Researcher: The target is a DUF4240 domain-containing protein from Pseudomonadota, possibly one domain of it: MPTAFELWKAELLIVGNIVQDDDSATPPDDAHRRFQRYCAMLDALTGTEGAQYALAIFQSVQAEHDYGAYQTANRAAWRFGESVYCGALLHELPRLIASLPDWAGDFLVGIASGAGTPNASTIACFNALLAAAPPAEQALITAFIAQQEDDGWFEHCPGMLGNP

The starting design is an 80-residue minibinder: MSELFPGESEEEQRRRIEEFREALREMMGDPEIHKKLYENPEAIDALIEKYGPMEPEDLSQDEYVFYMRILRWRKKLKER

A model of the two together, with the target as the first chain:
């Protein structure tokens, strides 16, 4: 019998697959209701529900164009604290790099942007967890960060992420 | 601090940043505005010209992530 978490996650993954503008099969009212449901589920989270919820939030990031939904998702994941946030993101980064690299880059710049702010400790948290990750995952994520640096996405927070 | 607005007082800078933050928050809550921005890089250029580029310390974490998303949209649209 599925747990309350498993039922919640199953719904989150369905509604988190944001209907794209070129989807001719989904009626617009249904797309709007799914979008609103996704955001409402995320806005109900307080960050006290457990790390599996933060992981599910990143797993729900499935679409290239989110129309604002994944800002709500990132905001919800951030409520869980830097250790849970960084762990959940790092767990999902290999998939995001492979299938949704712009979202991978945006979540990483969100961490790097903490430089010189009260959120600077999140950078240290991410880097420590990356250094503890399996070598293949370290190499993949570090190479991606280097590419994002080379493309200029960390222009205002250079050199903050990864193991140089 | 940005050098794009020479002669700007500290108070004027805070107002400009807060106006941009208000604009971002309105856009973040409206899927139709997201769609229009993604389809029109000139609108993104006009937004940045009006308010200047933002630094990470100017915005909250989620506002900065959205701001960077807009910059990615602009780059992808110009590469088409």
């Amino acid at each position: 019998m599925p747990t309350a978490f498993e039922l919640w996650k199953a719904e989150l993954l369905i509604v988190g697959n944001i209907v794209q503008d070129d989807d001719s099969a989904t009626p617009p009212d249904d797309a709007h209701r799914r979008f609103q449901r996704y955001c409402a589920m995320l806005d109900a989270l307080t960050g006290t529900e457990g790390a599996q919820y933060a992981l599910a939030i990143f797993q729900s990031v499935q679409a290239e164009h989110d129309y604002g939904a994944y800002q709500t998702a990132n905001r919800a994941a951030w409520r869980f604290g830097e250790s849970v946030y960084c762990g959940a993101l790092l767990h999902e980064l290999p998939r995001l790099i492979a299938s949704l690299p712009d979202w991978a880059g945006d979540f990483l710049v969100g961490i790097a942007s903490g430089a010189g702010t009260p959120n600077a400790s999140t950078i240290a948290c991410f880097n420590a967890l990356l250094a503890a990750a399996p070598p293949a995952e370290q190499a993949l994520i570090t190479a991606f960060i280097a590419q994002q640096e080379d493309d200029g996405w960390f222009e205002h927070c250079p050199g903050m992420l990864g193991n140089p | 601090m940005s050098e794009l607005f020479p002669g700007e007082s500290e108070e004027e800078q805070r107002r400009r940043i807060e106006e941009f933050r208000e604009a971002l928050r309105e856009m973040m809550g409206d899927p139709e505005i997201h769609k229009k921005l993604y389809e029109n890089p000139e609108a993104i250029d006009a937004l940045i010209e009006k308010y200047g580029p933002m630094e990470p310390e100017d915005l909250s974490q989620d506002e900065y992530v959205f701001y960077m998303r807009i910059l990615r949209w602009r780059k992808k649209l110009k590469e088409r």

How does it sit?

Modeller: All structures and binding effects here are computed, and none is measured. The binder's helix 4 lies across the target's Val109, Trp153 and acidic Asp102 and Asp106. Helix 2 meets the target's loops at Asp21, His65 and Tyr67, and a binder loop rests against the target's His156.

Researcher: What does Asp62 to Glu do in helix 4?

Modeller: The variant ranks better and becomes the parent sequence. Both acids form a salt bridge with the target's Arg75, though Glu no longer packs against it. The longer side chain may reach that charge more comfortably.

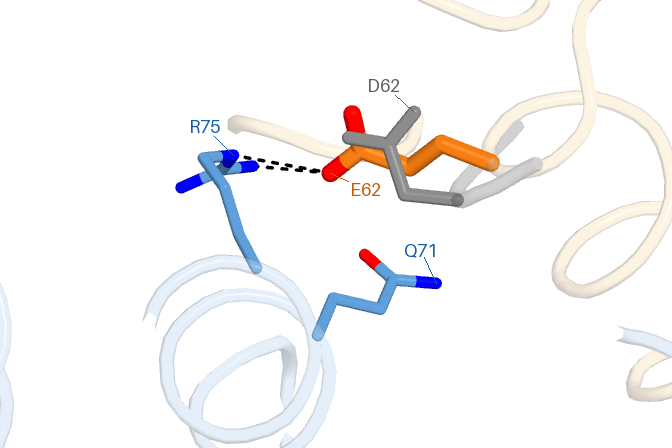
Asp62 to Glu near the target's Gln71 and Arg75, with the old side chain gray, the new one orange and target residues blue. Dashes in these pictures mark polar contacts in a single prediction; the description keeps to bonds found in a majority of the models.

Researcher: And Arg72 to Asn, further along that helix?

Modeller: Computed binding drops sharply. Arg72 forms salt bridges with the target's Asp102 and Asp106, hydrogen-bonds to its Gln148 and packs against residues including Trp153. Short, neutral Asn keeps only the Trp153 contact, probably leaving the acids poorly compensated.

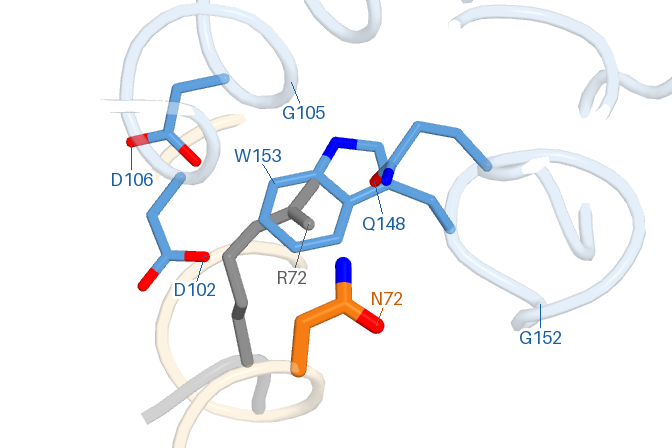
Arg72 to Asn beside the target's Asp102, Asp106 and Trp153.

Researcher: What about Pro31 to Leu, Glu55 to Asp and Arg72 to Ala together?

Modeller: That ranks far worse, with no reliable placement on the target. In the parent sequence, Pro31 touches the target's Phe35 and Glu55 its His156. Removing arginine's salt bridges is a plausible cause, but the edits cannot be separated.

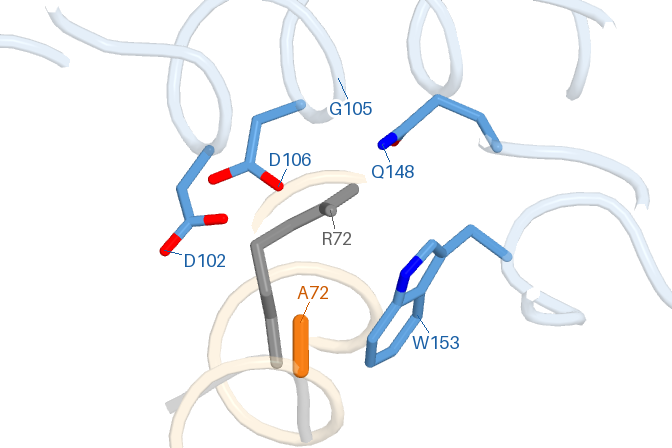
Arg72 to Ala, laid onto the earlier design's pose, near the target's Asp102, Asp106 and Trp153.

Researcher: How does Glu55 to Val fare in the loop?

Modeller: Computed binding goes up, and this edit joins Glu62 in the parent sequence. Val packs against the target's His156, as Glu does, and the backbone of binder Met28 gains a hydrogen bond to the target's Gln71. A small nonpolar group may suit the histidine because it costs less to shield from water than a charge.

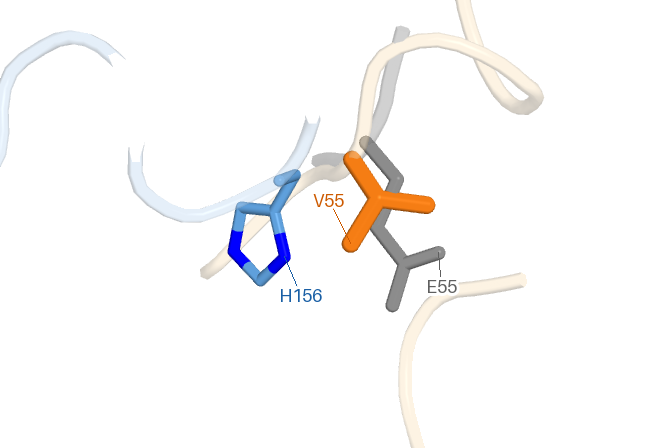
Glu55 to Val next to the target's His156.

Researcher: What happens with Arg72 to Phe?

Modeller: It ranks far worse. The ring packs against the target's Gly105, Asp106, Val109 and Trp153 but cannot form salt bridges. The pose shifts, and binder Lys35 loses the target's Asp21. Bulk apparently cannot replace charge here.

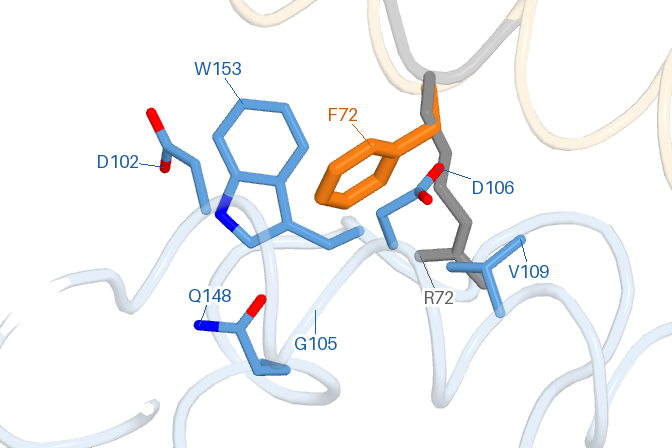
Arg72 to Phe, with the old binder laid onto the new pose, near the target's Asp106, Val109 and Trp153.

Researcher: And Arg72 to Leu?

Modeller: Computed binding falls a long way. Leu touches only the target's Trp153, while binder Met68 and Lys75 lose contact with that ring. Again, the missing positive charge is the likely problem.

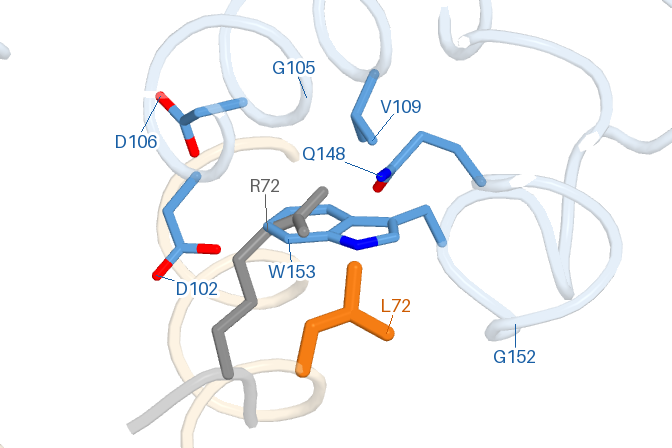
Arg72 to Leu among the target's Asp102, Asp106 and Trp153.

Researcher: What about Tyr38 to Lys and Glu39 to Met in helix 2, with Gln61 to Lys in helix 4?

Modeller: The ranking is about level, so the parent sequence stays. Lys38 trades tyrosine's hydrogen bond to the target's Asp66 for a salt bridge with its Asp21, which binder Lys35 loses. Met39 removes a like charge near that acid but makes no lasting contact. Lys61 still packs on the target's Trp78 and Gly110, without the hydrogen bond to the latter's backbone. Gains and losses may cancel.

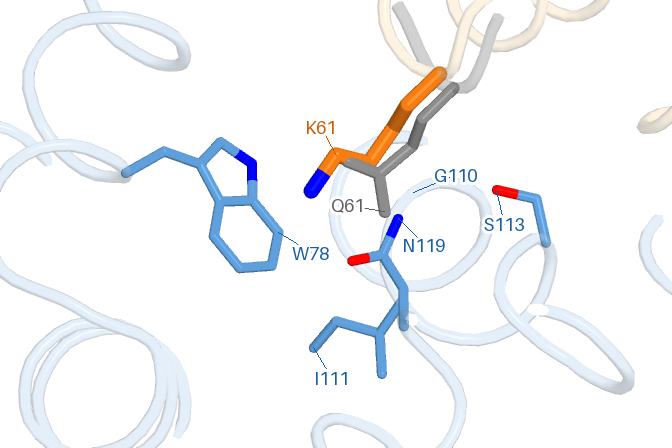
Gln61 to Lys near the target's Trp78 and Gly110.

Researcher: Does Lys75 to Val, late in helix 4, change things?

Modeller: Computed binding is essentially unchanged. Either side chain rests on the target's Trp153, which suggests that this contact needs no charge.

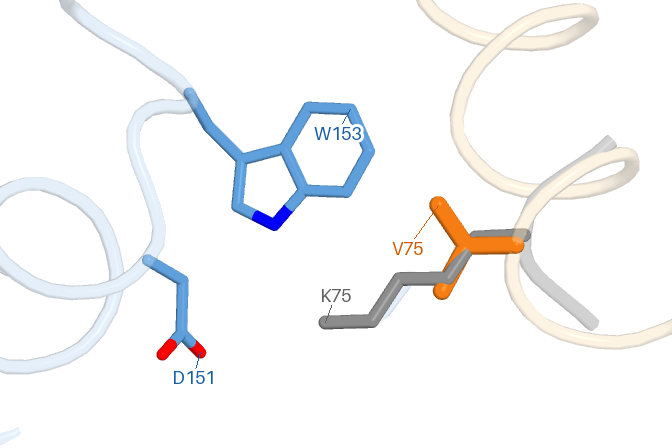
Lys75 to Val beside the target's Asp151 and Trp153.

Researcher: What does Arg72 to Asn do now that the parent sequence has Val55?

Modeller: It again ranks far worse, and this time the pose is too uncertain to read contacts from. Val55 evidently does not make up for losing arginine's pairing with the target's Asp102 and Asp106.

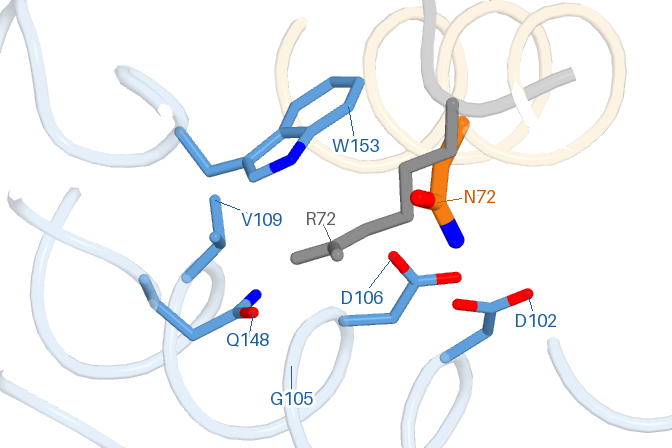
Arg72 to Asn near the target's Asp102, Asp106, Val109 and Trp153.

Researcher: And Met68 to Phe, in the middle of helix 4?

Modeller: Computed binding goes down steeply. Both residues pack against the target's Val109 and Trp153, so the contacts do not explain the size of the loss. A broad, rigid ring may fit less well than a flexible chain.

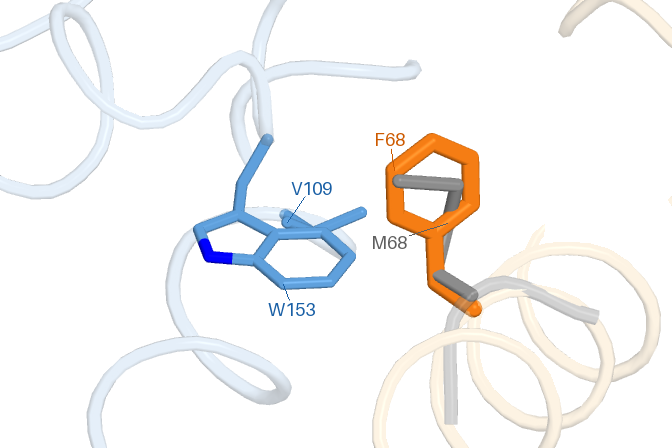
Met68 to Phe against the target's Val109 and Trp153.

Researcher: How about Gln61 to Val?

Modeller: The variant ranks about the same. Val still touches the target's Gly110 but gives up the hydrogen bond to its backbone and the packing on the target's Trp78. Those contacts seem dispensable in this setting.

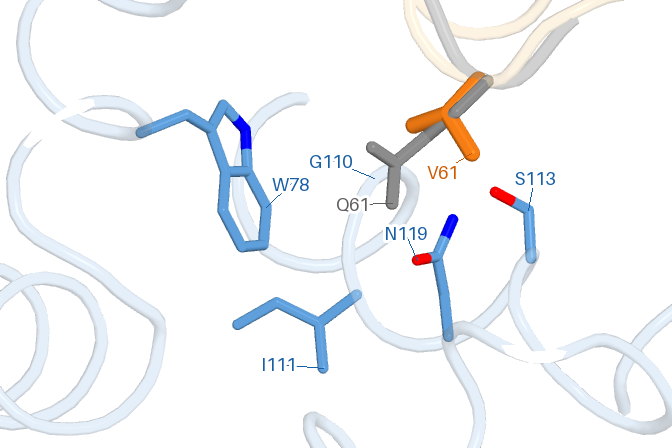
Gln61 to Val near the target's Trp78 and Gly110.

Researcher: And Val65 to Ile, one turn along?

Modeller: Computed binding holds steady. The slightly larger side chain touches the target's Gly110 instead of its Asp106, apparently an even exchange.

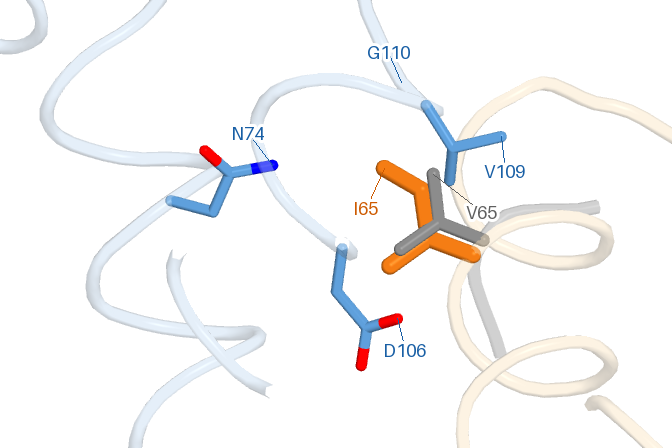
Val65 to Ile near the target's Asp106, Val109 and Gly110.

Researcher: What comes of Pro56 to Val in the loop?

Modeller: It ranks worse. Pro packs against the target's Ser113 and His156, whereas Val keeps only His156. Proline also restricts the backbone, so it may help hold the loop in place.

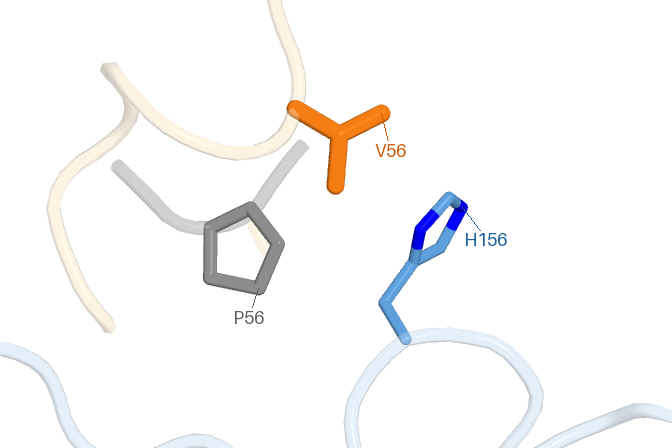
Pro56 to Val, with the old binder laid onto the new pose, beside the target's His156.

Researcher: What about Gly29 to Pro, Tyr38 to Arg and Met68 to Arg together?

Modeller: Computed binding goes up, and all three enter the parent sequence. Pro29, in the loop before helix 2, just grazes the target's Tyr67 and Gln71, where Gly has no stable contact. Arg38 keeps tyrosine's packing on the target's His65, gives up its Tyr67 and Asp66, and forms a salt bridge with its Asp21.

Arg68 preserves methionine's packing on the target's Val109 and Trp153, adding hydrogen bonds to the backbone of Gly152 and Trp153 and a salt bridge with Glu155. A flexible stem with a charged tip plausibly suits this nonpolar patch with its polar rim, but no single edit can take the credit.

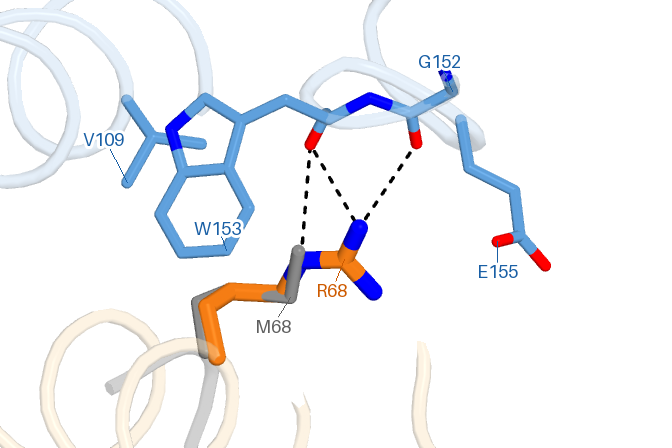
Met68 to Arg among the target's Val109, Gly152, Trp153 and Glu155.

Researcher: And Val55 to Gln with Tyr64 to Leu and Lys76 to Arg, both in helix 4?

Modeller: The combination ranks far worse. Gln55 hydrogen-bonds to the target's His156 instead of packing on it, and Leu64 only brushes the target's Ser113, where Tyr packs. Arg76 keeps lysine's salt bridge with the target's Asp102. Weaker packing may be responsible, though no edit is isolated.

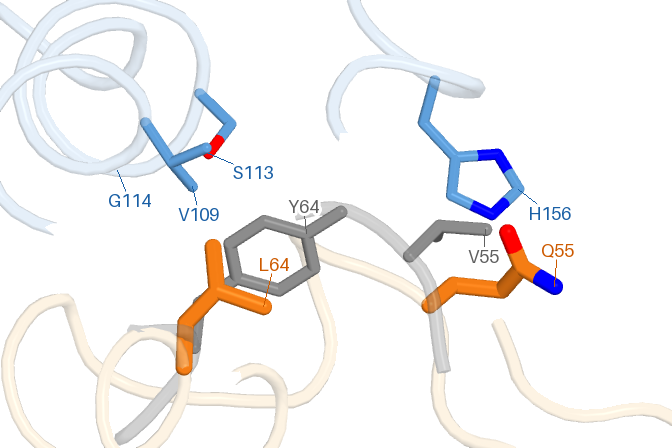
Tyr64 to Leu and Val55 to Gln near the target's Ser113 and His156.

Researcher: What does Ile48 to Leu do in helix 3?

Modeller: The ranking hardly moves. Neither residue keeps contact with the target, and some polar contacts rearrange elsewhere with little net effect.

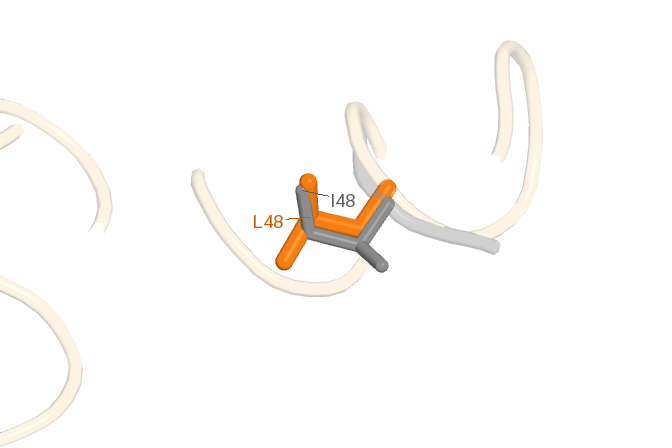
Ile48 to Leu, with no target residue close enough to be drawn.

Researcher: Which design is best overall?

Modeller: The parent sequence carrying Gly29 to Pro, Tyr38 to Arg, Glu55 to Val, Asp62 to Glu and Met68 to Arg. It ranks far better than the start, with a confidently predicted interface: MSELFPGESEEEQRRRIEEFREALREMMPDPEIHKKLRENPEAIDALIEKYGPMVPEDLSQEEYVFYRRILRWRKKLKER

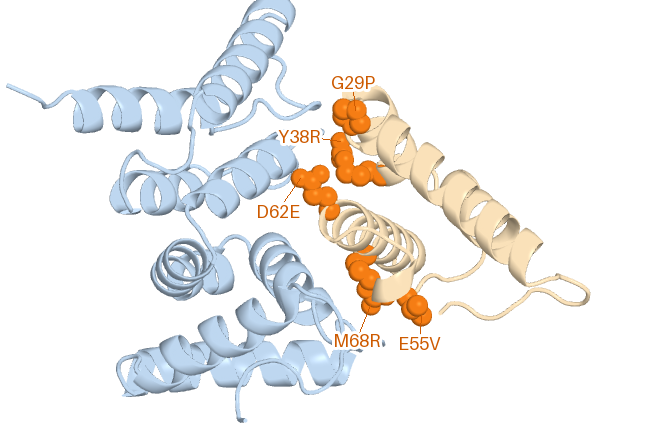
The whole final complex, with the target pale blue, the binder pale orange and side chains that differ from the start as orange spheres.

Researcher: So what does this target want from a binder?

Modeller: The predictions favor a helix presenting long, positive side chains to the target's acids. The clearest case is binder Arg72, facing Asp102 and Asp106 with support from binder Arg69 and Lys76. At binder position 68, they favor a flexible chain over the target's Val109 and Trp153. Arg there and at 38, reaching the target's Glu155 and Asp21 respectively, is supported only as a set with Pro29.

They also favor Glu62 opposite the target's Arg75, and Val55 and Pro56 against its His156. Binder positions 48, 61, 65 and 75 tolerate the replacements tried. The edits to avoid are neutral residues at 72, Phe at 68, Val at 56, and the combination of Gln55, Leu64 and Arg76.